Q: A loop glutamate, set among other acidic residues, marks this site on the hinge domain of Rhodopirellula baltica chromosome partition protein Smc. The binder is an antibody Fv, numbered sequentially along each chain.

Target: KDLVGIVADCFSVDRQVAPLIDAALGPRSQYVIVRGGSVSDAISRGDIKIGTRVGIIRLDELPNRRPGDKIRLDGLAGVIGRADKMIDCEVELEPLVRHLLGNTWLVDTLATAIG

Starting binder: VH: QVQLVQSGAEVKKPGASVKVSCKAFGYTFTDGNIHWVRQAPGQGLEWVGWINPENGNTNYAQKFQGRVTMTRDTSISTAYMELSRLRSDDTAVYYCARLRTLDGKGAIWGQGTMVTVSS VL: DIQMTQSPSSVSASVGDRVTIACRASESIRLFLNWYQQRPGKAPQLLIYAADLLLSGVPSRFSGSGSGTDFTLTINSLQPEDFATYYCQQLLSSPKTFGGGTKLEIK

The predicted pose of the binder on its target:
Amino acid sequence: KDLVGIVADCFSVDRQVAPLIDAALGPRSQYVIVRGGSVSDAISRGDIKIGTRVGIIRLDELPNRRPGDKIRLDGLAGVIGRADKMIDCEVELEPLVRHLLGNTWLVDTLATAIG
Amino acid sequence: QVQLVQSGAEVKKPGASVKVSCKAFGYTFTDGNIHWVRQAPGQGLEWVGWINPENGNTNYAQKFQGRVTMTRDTSISTAYMELSRLRSDDTAVYYCARLRTLDGKGAIWGQGTMVTVSS
Amino acid sequence: DIQMTQSPSSVSASVGDRVTIACRASESIRLFLNWYQQRPGKAPQLLIYAADLLLSGVPSRFSGSGSGTDFTLTINSLQPEDFATYYCQQLLSSPKTFGGGTKLEIK
Repeated sequence: KDLVGIVADCFSVDRQVAPLIDAALGPRSQYVIVRGGSVSDAISRGDIKIGTRVGIIRLDELPNRRPGDKIRLDGLAGVIGRADKMIDCEVELEPLVRHLLGNTWLVDTLATAIG
Repeated sequence: QVQLVQSGAEVKKPGASVKVSCKAFGYTFTDGNIHWVRQAPGQGLEWVGWINPENGNTNYAQKFQGRVTMTRDTSISTAYMELSRLRSDDTAVYYCARLRTLDGKGAIWGQGTMVTVSS
Repeated sequence: DIQMTQSPSSVSASVGDRVTIACRASESIRLFLNWYQQRPGKAPQLLIYAADLLLSGVPSRFSGSGSGTDFTLTINSLQPEDFATYYCQQLLSSPKTFGGGTKLEIK
């Protein structure tokens, strides 16, 4: 099972929206992505050292998405877009991007987010 | 124009090695893994591995471990795949590809390199 | 290794037809699935990633669905340029295995 990397290193984002993406990810931007539990188990046992405490994301445990999200905010004034659509990454990581950011909408003002 | 351009066809004898090149144009070479995929004549696609051109990290299919080496030279935006101890069943077209999500411009394939292994 | 089984291995269809191609994984791959089109003598081209996301520039007559182990590529209203071979590929674990392909031929 492969160690993939750290979330922040695997996602590319335009500078203009990067602060919003960083805020949406929060501590998860520093989580370690693994494909399965064998690497996670080895880290937990101390066979592989990663320095400090970090969160682990297992790709083989991501949920199966239901067809279609029912809530859409496209076209509303002040809405920049859904956060996951602002991320460039390897296509193999897109299911993770949708999982982390697929329900997060970026807006250009606080008034738009409240209204 | 964004493209990947591969080296020309190779004819090799069993036991030899081959090194295929893949030169990137029109984008920042270090942004995105380079995948290698082969296709024997009349057959389906087989994944060989990828290389991260930024740091040189690789991931190979187990079938090729010990026989394949992927490298890159960032100064000339070129990735390489070397396959050693060639056998007749390594005869295939070898493709390189860059597969990223943003815009269709991030999903590009080289033209393929035919490698023929025959005695 | 995760085995990817495509069906049918070939299909004959006419321009304007609706065609459905299936791909089954030997174990759950969640949404980590790509679909490719390969025209004769050409490199493969990515059509769909993450099971159902169309790559920019791919015609909307193509759609993907499924999750877990069972996936479908659908082509509505076939066009002459759609006669090609189609492959699925799982991206969850190494090796990133492809299905055996489905050849779509003009009837």

How are replacements judged?

A: Every structure and effect is a computer prediction, with nothing measured in a lab. Each design is built on and compared with the best so far, the reference.

Q: Light-chain R30 lies against target D60, E61 and L62, with hydrogen bonds to their stretch of backbone. Does R30N reduce affinity?

A: No, predicted affinity seems steady, and the reference stays. Asparagine keeps the bond to target L62 and adds one to N64, which may compensate.

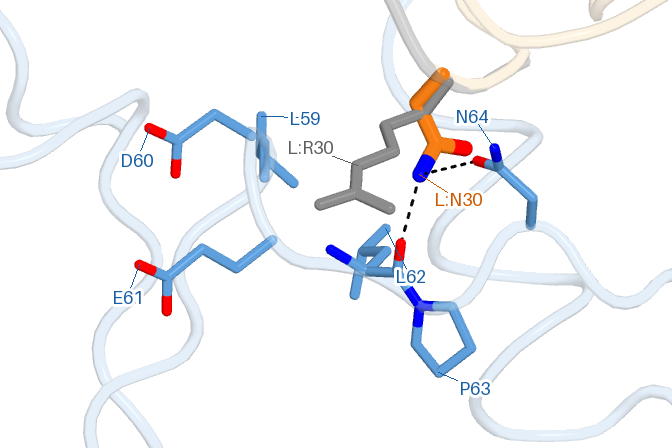
Light-chain R30N near target L59 to N64, with the old side chain gray, the new orange and target residues blue. In every panel, a dashed line is a polar contact in that particular model; a bond that most other predictions lack is treated as absent in the text.

Q: Heavy-chain L102 touches target D88, while heavy-chain D103 has no steady contact. Is the interaction likely to be reinforced by L102K/D103G?

A: Yes, it is predicted to be reinforced, and this becomes the reference. Lysine still touches target D88, and glycine makes no steady contact. A more positive loop may suit this acidic patch, but neither replacement is isolated.

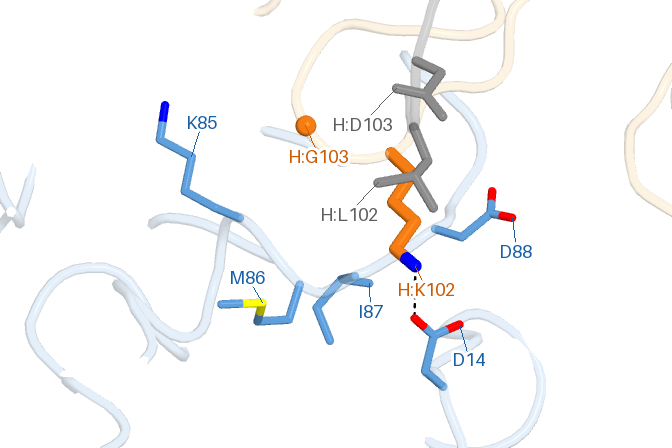
Heavy-chain L102K/D103G near target D14 and K85 to D88.

Q: Heavy-chain R100 forms salt bridges with target D88 and E90, and heavy-chain G103 sits free. Is R100L/G103V a tighter or looser binder?

A: Far looser, by prediction. No reliable pose emerges. Losing the salt bridges is a plausible cause, though valine may also strain the loop.

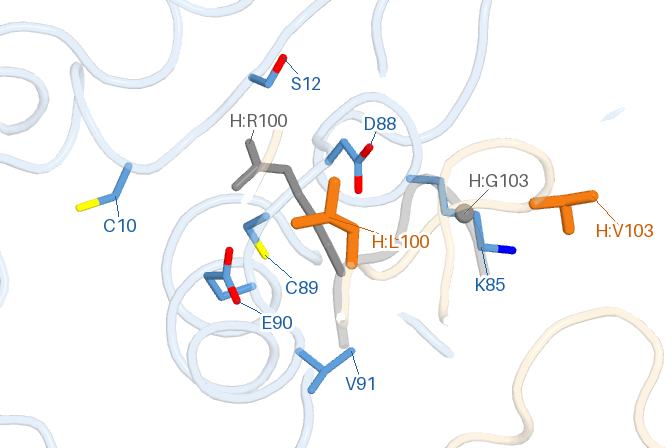
Heavy-chain R100L/G103V near target S12, D88 and E90.

Q: Heavy-chain K102 touches target D88, and light-chain L91 contacts target R35 and E92. Does K102G/L91A make the binder stickier?

A: No, it is modelled as much less sticky. The binder cannot be placed with confidence, so contacts offer no explanation.

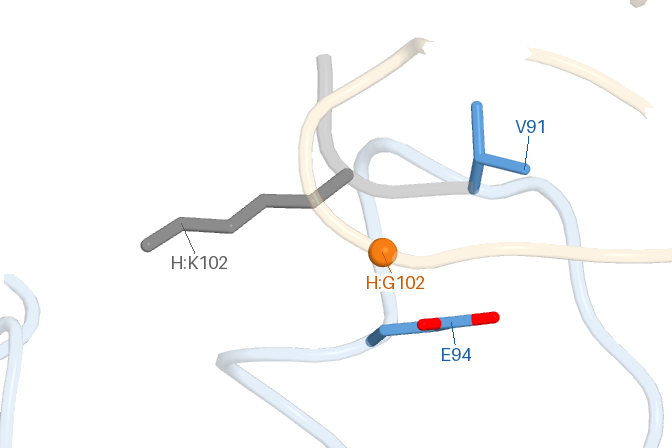
Heavy-chain K102G near target V91 and E94, with the reference laid onto the new pose.

Q: Heavy-chain R100 pairs with target D88 and E90, and heavy-chain T101 contacts target C89, V91 and E94. With R100T/T101L, would binding suffer?

A: Yes, binding is expected to suffer. The new threonine hydrogen-bonds to target E90, and leucine keeps the backbone bond to C89. The salt bridges and the hydrogen bond to E94 disappear, and either loss could matter.

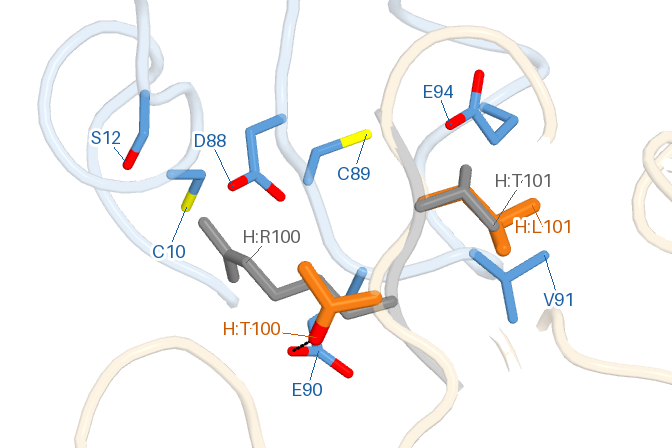
Heavy-chain R100T/T101L near target D88 to V91 and E94.

Q: Heavy-chain T101 hydrogen-bonds to target E94, and light-chain R30 to the target backbone at E61 and L62. Which way does T101V/R30Y shift affinity?

A: Sharply downward, in the prediction. Valine touches target E94 but lacks a hydroxyl to bond with it, while tyrosine shifts toward P63, N64 and P95. Either could be responsible.

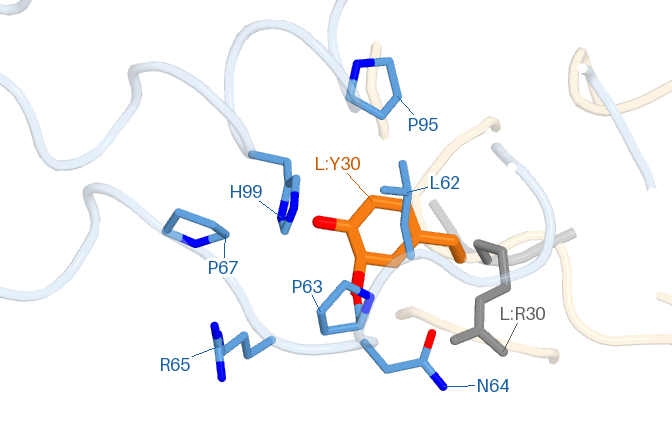
Light-chain R30Y near target L62 to R65 and P95.

Q: Heavy-chain K102 meets target D88, and light-chain F32 nestles among target L59, L62, E92 and P95. Does K102N/F32L reduce affinity?

A: Yes, predicted affinity falls steeply. There is no dependable pose. Leucine may underfill the ring's largely hydrophobic seat, or the lysine may be missed.

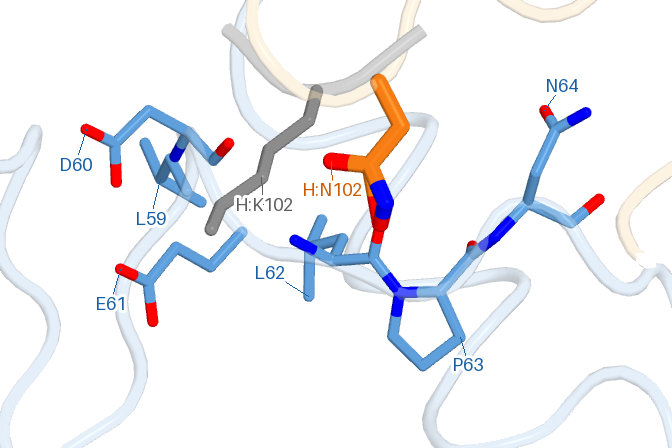
Heavy-chain K102N near target L59 to N64, with the reference laid onto the new pose.

Q: Light-chain L91 touches target E92 and bonds through its backbone to R35. Is L91A alone likely to reinforce the interaction?

A: No, the prediction leaves it about as is, and the reference stands. Alanine keeps both contacts. The earlier K102G/L91A loss therefore probably reflects heavy-chain K102G, alone or in combination.

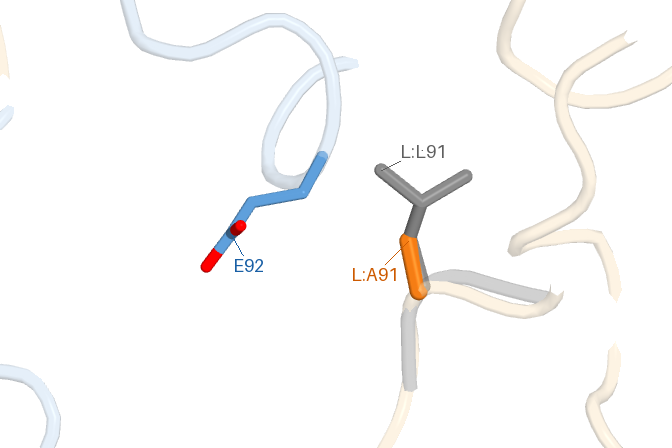
Light-chain L91A beside target E92.

Q: Heavy-chain D31 and E54 make no steady target contact. Is D31N/E54K tighter or looser than the reference?

A: Slightly tighter, as computed, and both replacements carry forward. Asparagine hydrogen-bonds to target D88, while lysine finds no partner. Shedding negative charge near an acidic surface may help, though their shares are unknown.

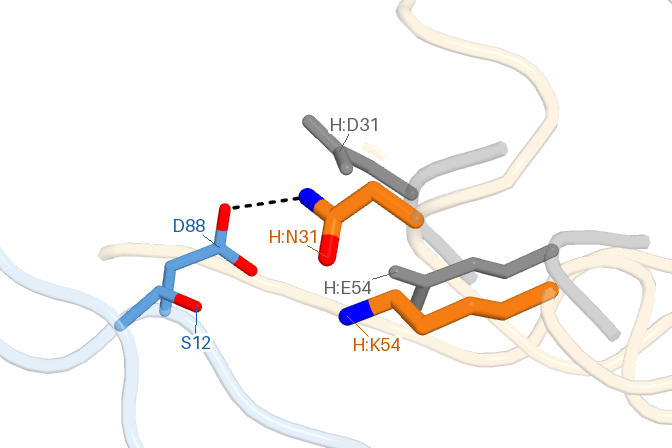
Heavy-chain D31N/E54K with target S12 and D88.

Q: Heavy-chain G32 grazes target E90, and heavy-chain N33 rests against it and bonds to it through the backbone. Does G32H/N33H make the binder stickier?

A: No, far less sticky by prediction. The target E90 contacts persist, but heavy-chain N31 loses its bond to target D88, and some light-chain contacts with target E94 go. Two rings may crowd the loop, though the contacts hardly explain so large a drop.

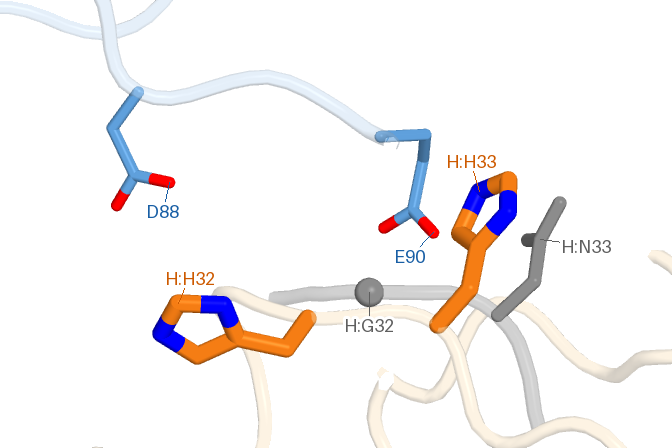
Heavy-chain G32H/N33H near target D88 and E90.

Q: Heavy-chain K105 has no lasting contact with the target. Would binding suffer with K105E?

A: No, it is expected to hold steady, so the reference stays. Glutamate makes no contact either, suggesting that charge matters little here.

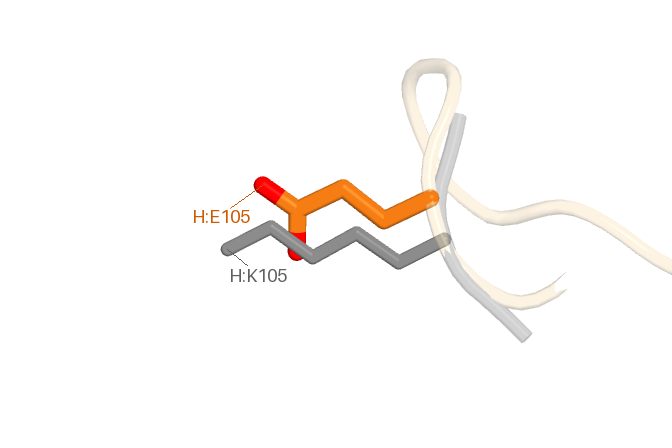
Heavy-chain K105E, with no target residue close enough to draw.

Q: Heavy-chain T101 contacts target C89 and V91, and light-chain R30 lines target D60 to L62. Which way does T101M/R30Y move affinity?

A: Downward; computed affinity drops. Both new residues keep similar contacts, so the cause is unclear, although heavy-chain N31 again loses its bond to target D88.

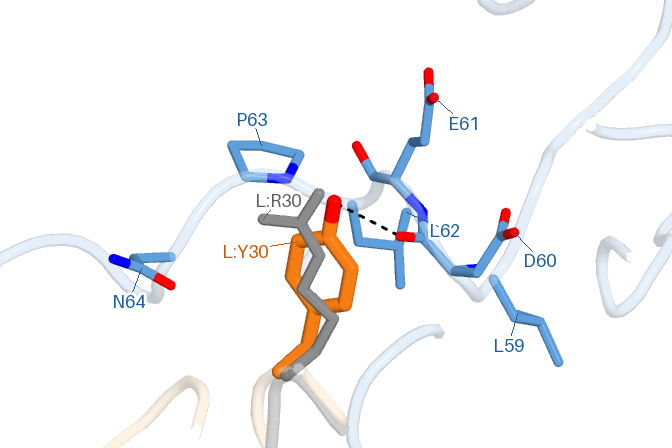
Light-chain R30Y near target L59 to N64.

Q: Light-chain R30 hydrogen-bonds to the backbone of target D60 and L62. Does R30L reduce affinity?

A: Yes, modelled affinity decreases. Leucine touches both residues but bonds to neither. Since asparagine is tolerated, hydrogen bonding seems more important here than charge.

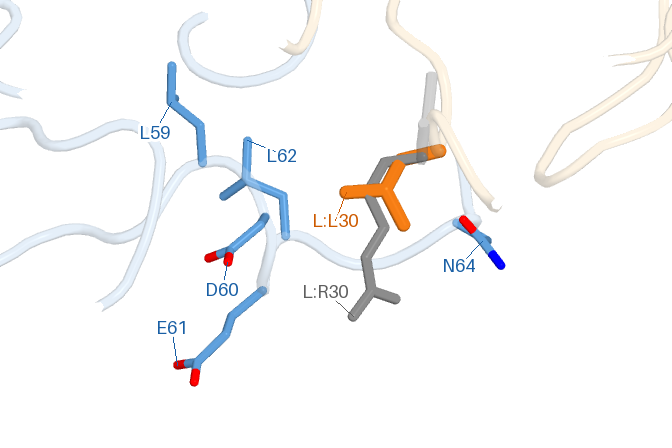
Light-chain R30L near target D60, E61 and L62.

Q: Light-chain A50 sits against target E94 and P95. Is A50R likely to reinforce the interaction?

A: No, it is predicted to be severely undermined. No trustworthy pose remains. Arginine may be too bulky for this spot, despite the nearby acid.

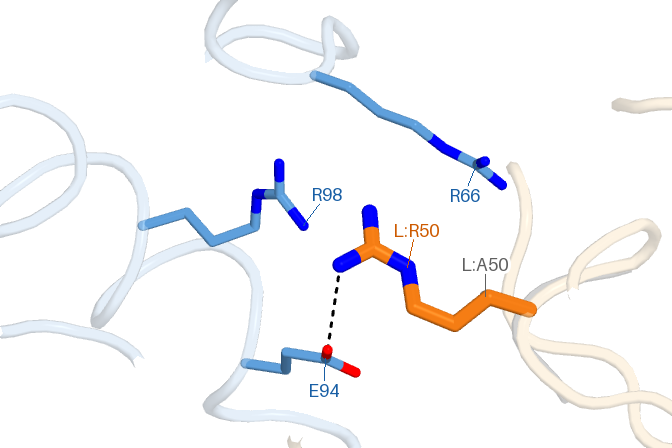
Light-chain A50R near target R66, E94 and R98, with the reference laid onto the new pose.

Q: Heavy-chain L99 pairs backbones with target V91, and light-chain L53 touches target E94 and R98. Is L99K/L53E tighter or looser?

A: Neither; predicted affinity roughly matches the reference, which stays. Lysine keeps the backbone bond. Glutamate gains salt bridges to target K85 and R98, perhaps offset by repulsion from target D84 and E94 and by hydrogen bonds lost elsewhere.

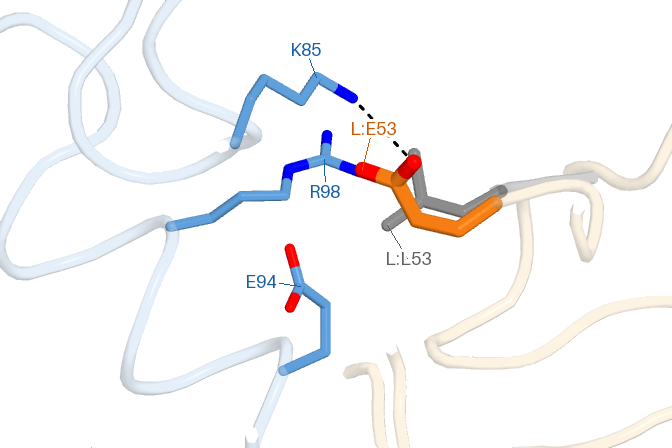
Light-chain L53E near target K85, E94 and R98.

Q: Light-chain K96 forms a salt bridge with target E92 and lies close to the positive R35. Does K96P make the binder stickier?

A: Yes, it is modelled as stickier and becomes the reference. Proline has no steady target contact. Relieving repulsion from target R35 may outweigh the lost bridge, or proline may stiffen the loop.

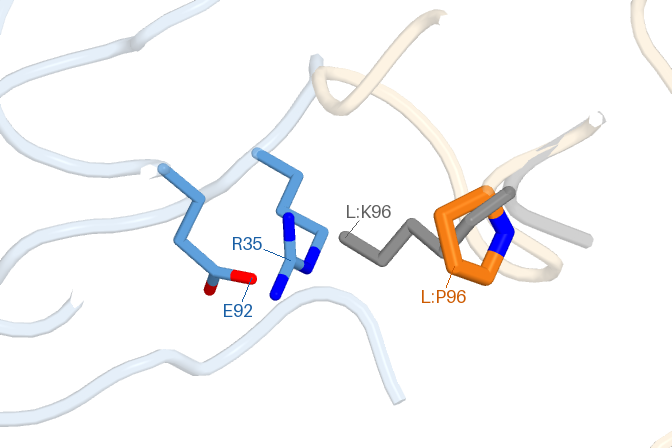
Light-chain K96P near target R35 and E92.

Q: Heavy-chain K102 now forms a salt bridge with target D14 and lies along M86 to D88. Light-chain L92 contacts target R35, L59 and D60. Would binding suffer with K102F/L92I?

A: Yes, predicted binding suffers greatly. The pose becomes uncertain. Phenylalanine cannot form the salt bridge, and isoleucine's branching may fit poorly, but their effects cannot be separated.

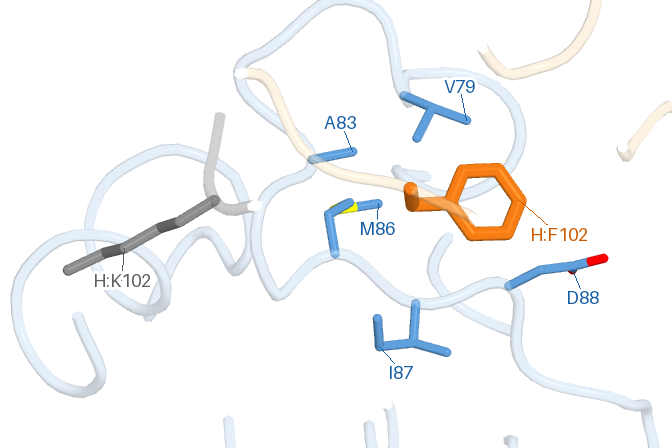
Heavy-chain K102F near target M86 to D88, with the reference laid onto the new pose.

Q: Which design is best overall?

A: The one carrying heavy-chain D31N/E54K/L102K/D103G and light-chain K96P. It is predicted to bind far better than the start, with moderate confidence in its interface.

Final binder: VH: QVQLVQSGAEVKKPGASVKVSCKAFGYTFTNGNIHWVRQAPGQGLEWVGWINPKNGNTNYAQKFQGRVTMTRDTSISTAYMELSRLRSDDTAVYYCARLRTKGGKGAIWGQGTMVTVSS VL: DIQMTQSPSSVSASVGDRVTIACRASESIRLFLNWYQQRPGKAPQLLIYAADLLLSGVPSRFSGSGSGTDFTLTINSLQPEDFATYYCQQLLSSPPTFGGGTKLEIK

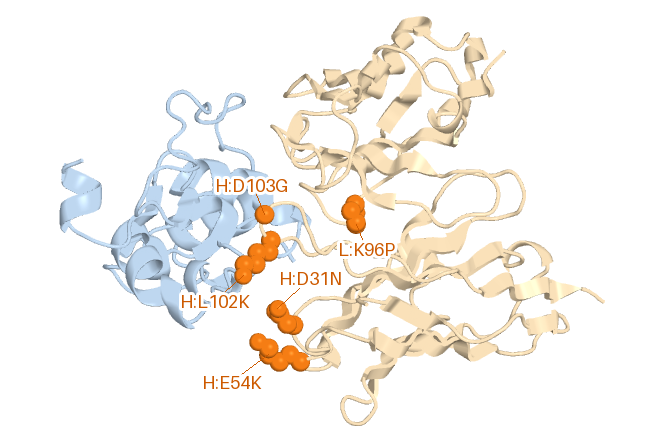
The final complex, with the target pale blue, the binder pale orange and side chains that differ from the start as orange spheres.

Q: What does this target want from a binder?

A: Along target D88 to E94, the predictions favor backbone pairing supported by positive or polar side chains: heavy-chain R100 for the acids, T101 for its small size and hydroxyl, and K102 reaching toward target D14. That evidence comes from paired replacements.

Around target L59 to L62 and P95, they favor a hydrogen-bond donor such as arginine or asparagine at light-chain 30, a small residue at light-chain 50, and probably the ring of light-chain F32. They also favor removing like charges, namely heavy-chain acids near target D88 and the light-chain lysine beside target R35.

They disfavor extra bulk at heavy-chain 32 and 33 together, arginine at light-chain 50, and hydrophobic replacements for the residues that supply the key hydrogen bonds.